Mutations in a minibinder designed against a Bdellovibrio DUF4430 protein

The target is a DUF4430 domain-containing protein from an unclassified Bdellovibrio, possibly a single domain of it: MKNIFILLLVLAPMSSYAITWKVIGACSETPLYQGTATADLGKSVGANTIQIFDANKVQYYGVEEGISSVNDSPVGLDAVEVVSDTLMRAYGWCYSVNGKVPLAMPHKVSFTSQSDELVWFYGYSTNKNNQWLDMCVPGTNIKPDQFCKK

The starting design is a 93-residue minibinder: MKVKEIYEVPSPFGGPGSAYLAFEPNVSEEEVVEDVKEFLEKIKDEENGEIFMVLNGKIKAYTPEELLEFVLNNPEELSKSKSTRIMFFKRFR

Modelled complex:
Amino acid sequence: MKNIFILLLVLAPMSSYAITWKVIGACSETPLYQGTATADLGKSVGANTIQIFDANKVQYYGVEEGISSVNDSPVGLDAVEVVSDTLMRAYGWCYSVNGKVPLAMPHKVSFTSQSDELVWFYGYSTNKNNQWLDMCVPGTNIKPDQFCKK
Amino acid sequence: MKVKEIYEVPSPFGGPGSAYLAFEPNVSEEEVVEDVKEFLEKIKDEENGEIFMVLNGKIKAYTPEELLEFVLNNPEELSKSKSTRIMFFKRFR
């Protein structure tokens, strides 16, 4: 780069006209899928997710209310990790917007900006002594042997 | 005994229509039967999901009829267990 004027044009503030999105399984922080998409701000995060996944050929089962599986991720019995008599983890697909898990289902949440970041991640809730202690903790914190090949 | 409510927030449980039941220590056999019937009544219209019971560190899937039959014939197994957890996880299609 030889000229400051040319560099300054490259450094001009850029508004994102497309959300970023990622899908992260339990076994690696490397996304299974990722990209950008122009969000329909008049639709929910859930509806936008379905549109984005269809357009990008993501292998999934789900609807606007939630995602059941991505790339044949475990479901049902196979998504429960029984650690001991008093400790288990239940796994499923969770989502965050700008690094925060909303306190609502995805069909009840909207993007506010084309600069938003959507992450779908395979997360868990811990049950200890018959009580659920947490919700939507990233599965990559554990990388459980039950789902993750060595 | 606590029948955990059907969730209205995103969770690994699959959201609305999901349910959870756990027994507190010293639950009576009669209360076990009543609580399982209540659990089954709460999920009776939720066709897109599965029932699991963790009993003595082992997890098994049940139909509603299988769970009710097991509990009616073996209520002492749940009443004497250190920890019993029954879950219904609703699936999204």

The target site combines exposed strand residues, including Val80, Val82, Met88 and Trp132, with helical Leu77 and loops carrying Asp85, Met105 and Asn130. All structures here are computed, and effects on binding are inferred from how those models score rather than measured. Each candidate is made from and compared with the parent sequence, the best design so far. Mutations always refer to the binder.

1. E50F + R85Q scores far below the starting design and is discarded. On the binder's strand 5, Arg85 hydrogen-bonds to the backbone of target Asp85 and rests against target Met88, while Glu50 on strand 3 has no consistent partner. The candidate cannot be placed reliably on the target, leaving no new contacts to interpret.

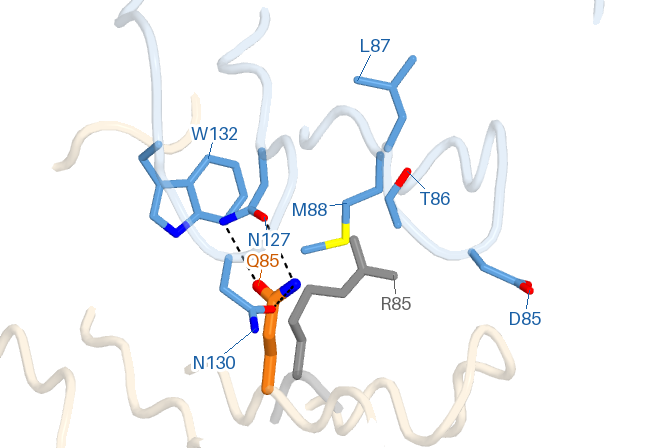
R85Q near target Asp85, Met88 and Trp132, with the old side chain gray, the new one orange and target residues blue. Throughout, dashed lines are the polar contacts of just the one model drawn; the description keeps to bonds found in a majority of the models.

2. F13L + A22G is expected to help, and becomes the parent sequence. Loop residue Phe13 has no stable contact, whereas Leu13 meets target Trp132. On strand 2, Gly22 largely gives up alanine's contact with target Asn130. Binder Pro10 and Pro12 also gain contacts, suggesting a better-seated loop, though neither mutation is tested alone.

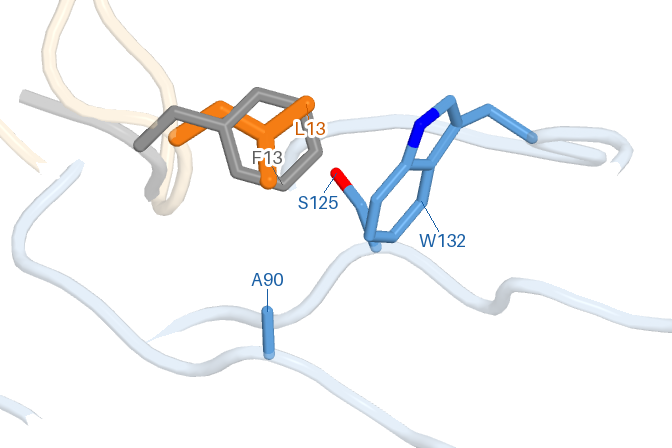
F13L beside target Ala90, Ser125 and Trp132.

3. P16Y + F52V + R85M scores above its parent, and all three mutations are carried forward. Loop Tyr16 extends proline's contact with target Met105 to Tyr95 and Pro106. On strand 3, the smaller Val52 still covers target Gly76 and Leu77. Met85 gives up arginine's hydrogen bond but lies against target Met88, Asn130 and Trp132, a largely nonpolar patch that plausibly suits a flexible, uncharged side chain. The credit cannot be divided.

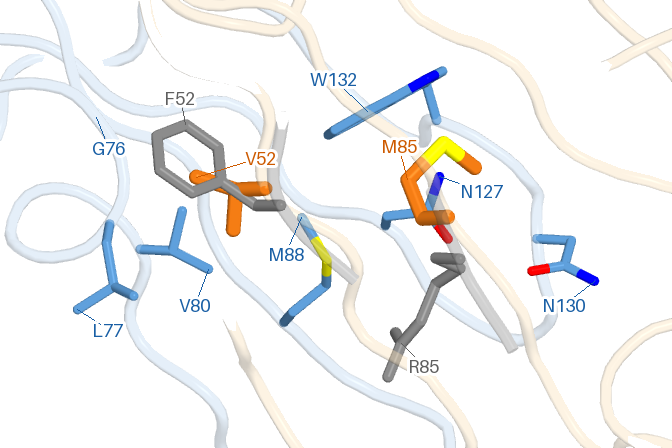
R85M and F52V with target Gly76, Leu77, Met88 and Trp132.

4. N56D + F89L scores level with the parent sequence, which is kept. Loop position 56 only grazes target Asp85, whether amide or acid. On strand 5, Leu89 keeps phenylalanine's contact with target Gly76 but loses Val80, which binder Met87 now reaches, perhaps in compensation.

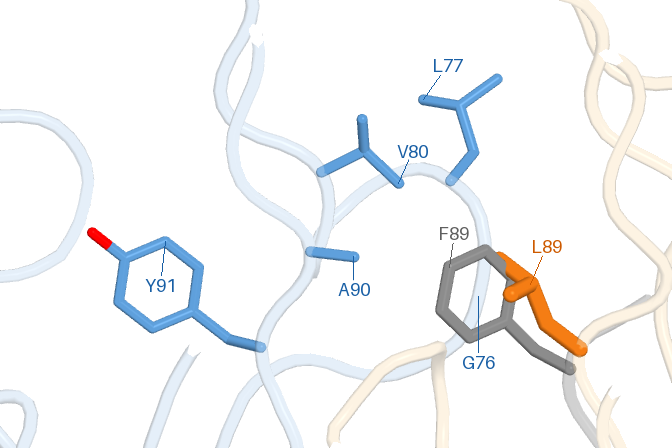
F89L near target Gly76 and Val80.

5. V52I + F89Y makes little predicted difference and is not adopted. Ile52 covers target Gly76 and Leu77 as valine does. Tyr89 preserves the ring's contacts, adds target Ala79 and hydrogen-bonds to the backbone of target Tyr91. That bond may merely repay the cost of taking a hydroxyl out of water.

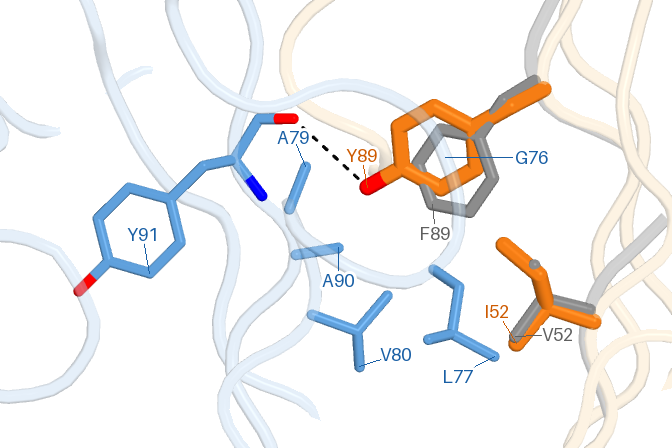
F89Y and V52I with target Gly76, Leu77, Ala79 and Tyr91.

6. V52F + F92L is expected to hurt badly and is rejected. In the binder's terminal loop, Phe92 spans target Gly62, Val63, Glu65 and Gly66, with a backbone hydrogen bond to Ser68; leucine retains only Glu65 and Gly66. A flat ring probably suits this glycine-rich surface better. The restored Phe52 adds target Val80, but its bulk may also contribute to the decline.

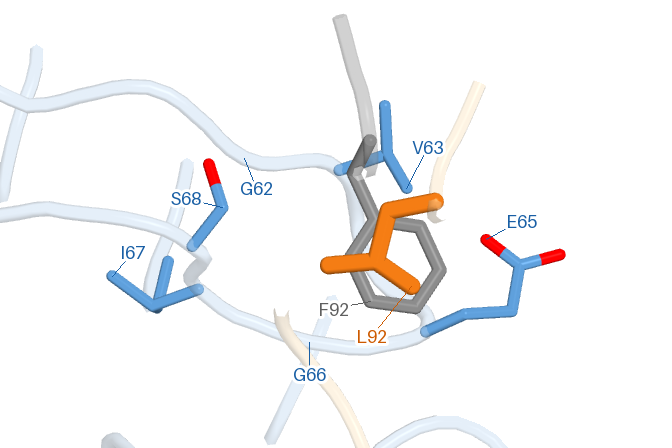
F92L against target Gly62, Val63, Glu65 and Gly66.

7. Y20W + F89G + R91K scores below the parent sequence and is dropped. On strand 2, Trp20 meets target Trp132 just as tyrosine does. Gly89 loses the ring's contacts with target Gly76 and Val80, and loop Lys91 only brushes Val75, where arginine rests. Removing the ring is a plausible cause, since it uncovers nonpolar surface and glycine tends to destabilize strands.

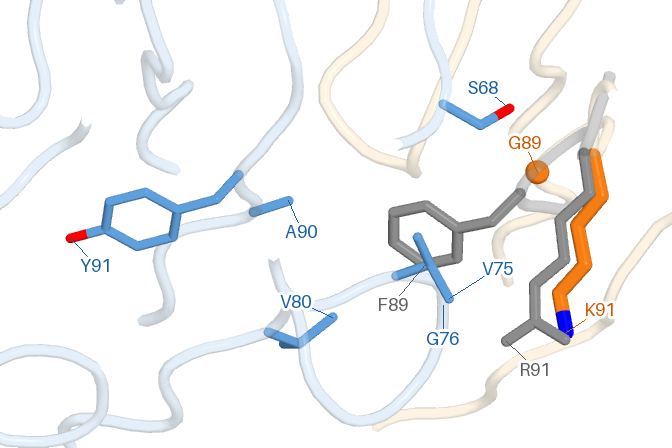
F89G and R91K near target Val75, Gly76 and Val80.

8. P12M + F23L + F89H is expected to hurt, so the parent stands. Loop Met12 reaches target Ala90 and Cys136 but loses proline's contact with Trp132 and backbone hydrogen bond to Ser125. Loop position 23 keeps its backbone bond to target Asn130. His89 hydrogen-bonds to the backbone of target Gly76 but leaves Val80. Lost loop rigidity and a more polar residue at 89 could both matter.

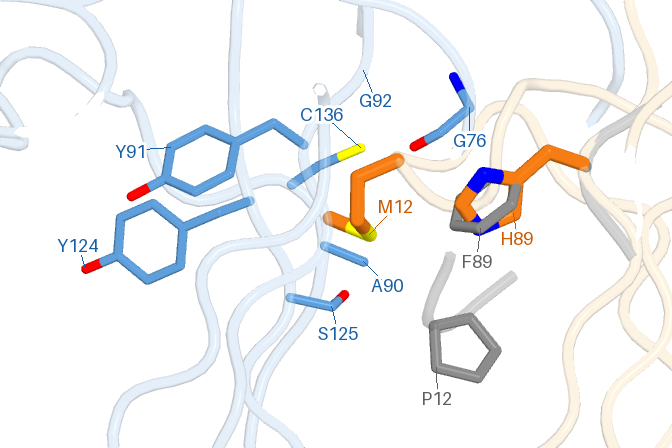
P12M and F89H near target Gly76, Ala90, Ser125 and Cys136, with the old binder laid onto the new pose.

9. E50W + V52L + S83A also scores below the parent and is set aside. Glu50, which in this parent hydrogen-bonds to the backbone of target Leu77, gives way to a tryptophan lying on Val75 and Gly76. Leu52 keeps valine's partners. Loop Ala83 still touches target Thr86 but lacks serine's hydrogen bond to Asn130. The added nonpolar surface seemingly fails to offset these losses and a looser fit around binder Pro12.

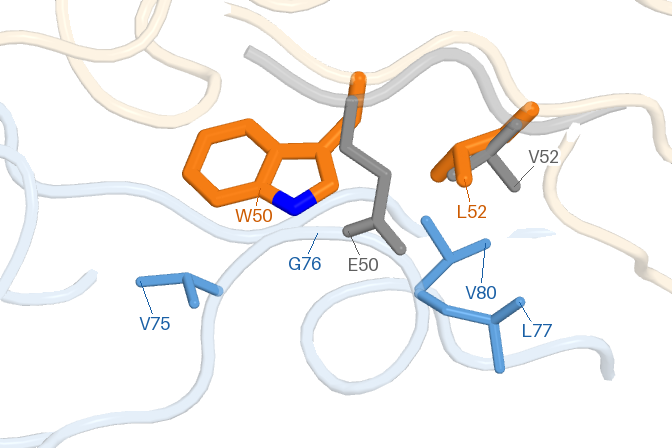
V52L and E50W beside target Val75, Gly76 and Leu77.

10. V52G + K60I + K82F is expected to hurt and is not retained. Gly52 loses nearly all of valine's contact with target Gly76 and Leu77, while position 60 on strand 4 stays at the margin of Leu77. Loop Phe82 forfeits lysine's salt bridge with target Asp85 and finds little to replace it. Either loss could explain the result.

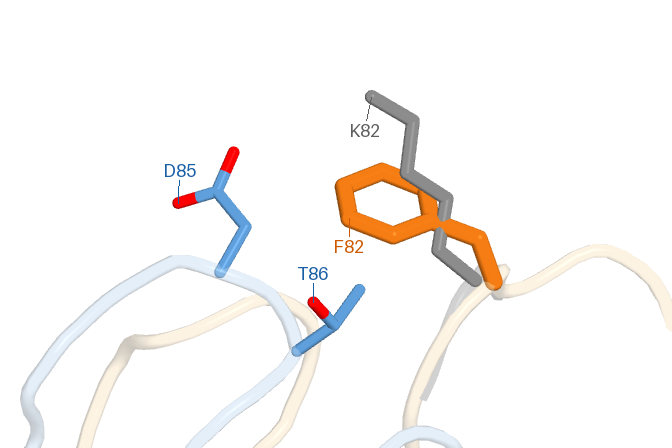
K82F near target Asp85 and Thr86.

11. T84V + R93L leaves the score essentially unchanged, and the parent remains. Position 84 on strand 5 bonds to target Asn130 through its backbone, which valine can do equally well. Terminal Leu93 loses arginine's contact with target Tyr61, which therefore appears dispensable.

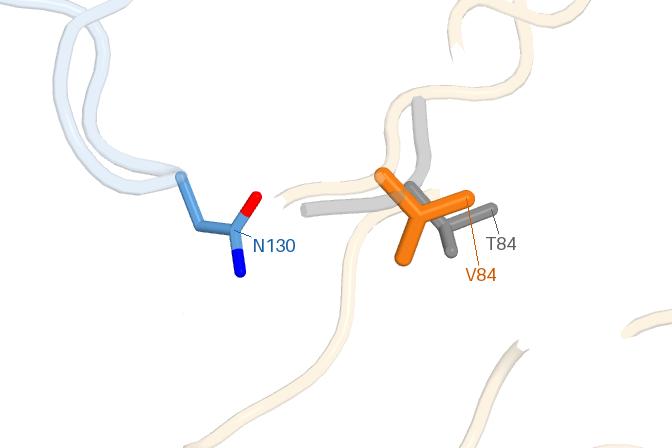
T84V beside target Asn130.

12. S83L + M87F scores about even with the parent and is not adopted. Leu83 exchanges serine's hydrogen bond to target Asn130 for broader contact, including target Leu87, Met88 and Asn127. On strand 5, Phe87 adds target Trp132 to methionine's contact with Met88. Binder Tyr16 meanwhile loses target Tyr95 and Pro106, so gains and losses may cancel.

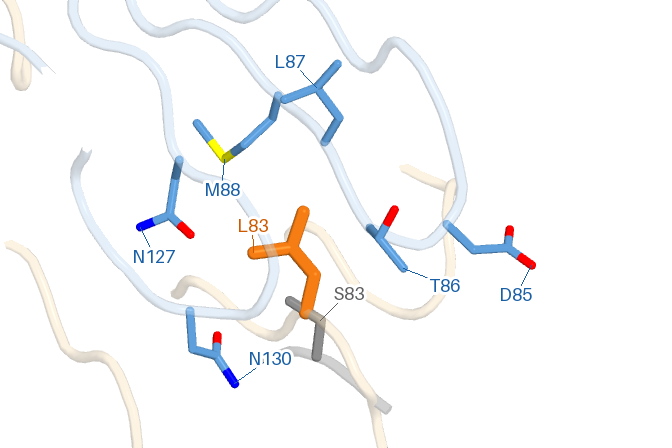
S83L among target Thr86, Leu87, Met88, Asn127 and Asn130.

13. G17F + G57S + K60V scores far below the parent and is discarded. Loop Gly17 lies just within reach of target Met105, whereas Phe17 contacts Ala90 and Trp132. Ser57 replaces loop glycine's backbone-to-backbone bond with other hydrogen bonds to target Asp85, and Val60 remains peripheral. The binder shifts, with Pro10 and Pro12 losing contacts, possibly because side chains now crowd the glycine sites.

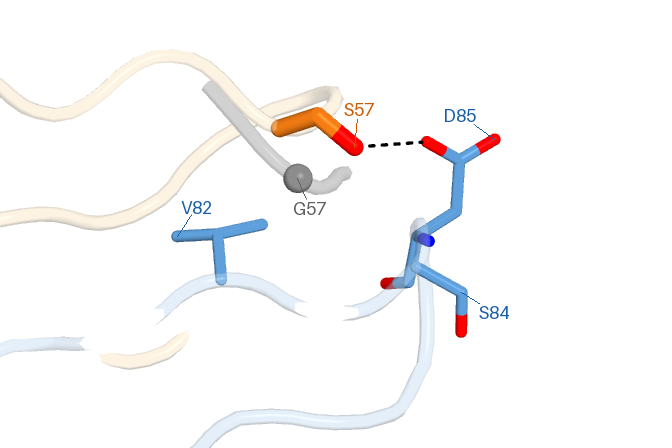
G57S near target Val82, Ser84 and Asp85.

14. M87W + R91L is expected to hurt severely and is rejected. Trp87 touches target Met88 and Trp132, as Phe87 does in candidate 12, while Leu91 slips away from target Val75. Binder Val54 loses target Val82, and Gly57 loses its backbone bond. The larger indole may wedge the surfaces apart, although its effect is not isolated.

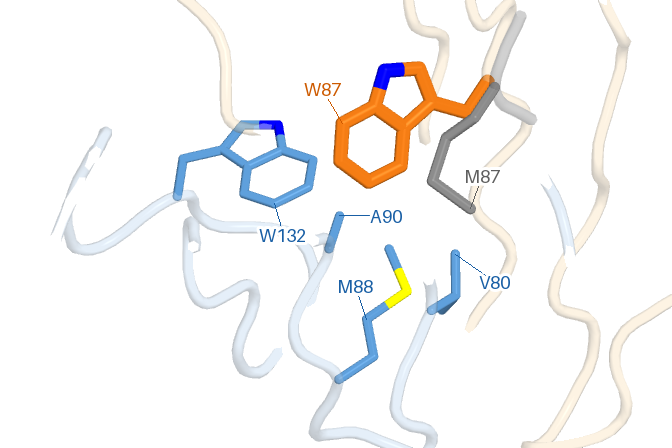
M87W with target Val80, Met88, Ala90 and Trp132.

15. V9R + G17D scores much the same as the parent, which stays. Loop Arg9 only skims target Leu103, Ala104 and Met105, where valine sits closely, while Asp17 moves into contact with Met105. This edge apparently tolerates charge, and position 17 need not be glycine.

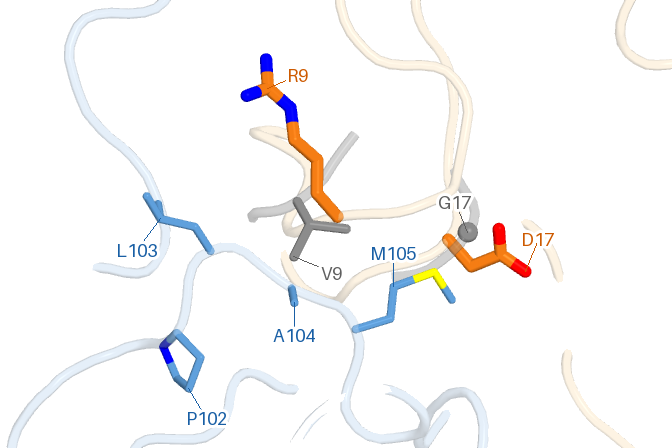
V9R and G17D beside target Leu103, Ala104 and Met105.

16. G14D + M87L + R91E is predicted to be neutral and is not kept. Loop Gly14 lightly borders target Tyr91 through Cys94 and Ser125; aspartate stays near only Gly92. Leu87 meets target Met88 and adds Trp132. Glu91 loosens arginine's contact with target Val75, and the tolerated charge reversal suggests that this arginine is not essential.

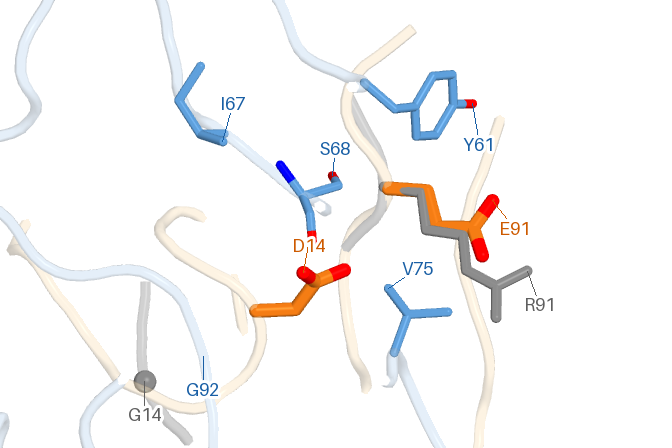
G14D and R91E near target Ser68, Val75 and Gly92, with the old binder laid onto the new pose.

17. G57W + I59L scores far below the parent and is dropped. Trp57 spreads over target Asp85 through Met88, while Leu59 on strand 4 keeps isoleucine's partners, target Leu77, Val80 and Val82. Binder Pro12, Tyr16 and Val54 each lose a contact. As with Ser57, the loop may need a backbone conformation that glycine adopts most easily.

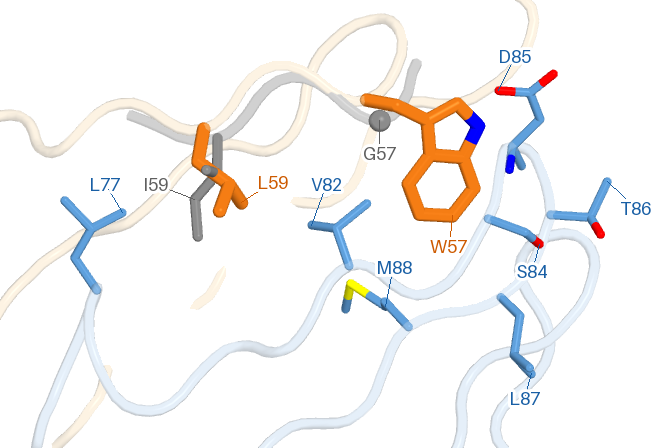
G57W and I59L with target Leu77, Val82, Asp85 and Met88.

The best design is candidate 3, carrying F13L + P16Y + A22G + F52V + R85M. It scores far above the start and has a confidently predicted interface: MKVKEIYEVPSPLGGYGSAYLGFEPNVSEEEVVEDVKEFLEKIKDEENGEIVMVLNGKIKAYTPEELLEFVLNNPEELSKSKSTMIMFFKRFR

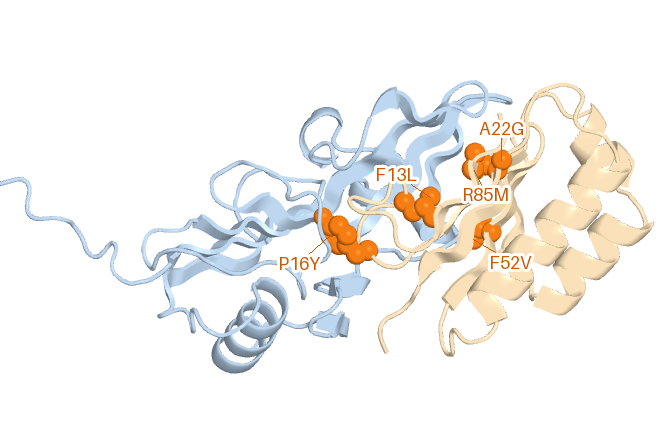
The final complex, with the target pale blue, the binder pale orange and side chains that differ from the start as orange spheres.

For this target, the predictions favor moderately sized nonpolar side chains along the binder's strands. Valine or isoleucine at 52 and Ile59 cover target Leu77, Met85 and Met87 meet target Met88, and phenylalanine, tyrosine or leucine at 89 covers target Gly76. In the loops, they favor Pro12 and Leu13 against target Trp132, Tyr16 against Tyr95, Met105 and Pro106, and Phe92 across the surface from Gly62 to Gly66. Polar anchors come from binder Gly57 and Lys82 at target Asp85, Glu50 at the Leu77 backbone, and the backbones of 23 and 84 at Asn130.

The predictions disfavor replacing binder Gly57, reducing 52 or 89 to glycine, shrinking Phe92, and placing large aromatics at 17 or 50 or tryptophan at 87. Because every candidate combines mutations, these assignments remain inferences. Added bulk often makes local contacts while distant ones disappear, so the models favor side chains that fit without disturbing the rest of the interface.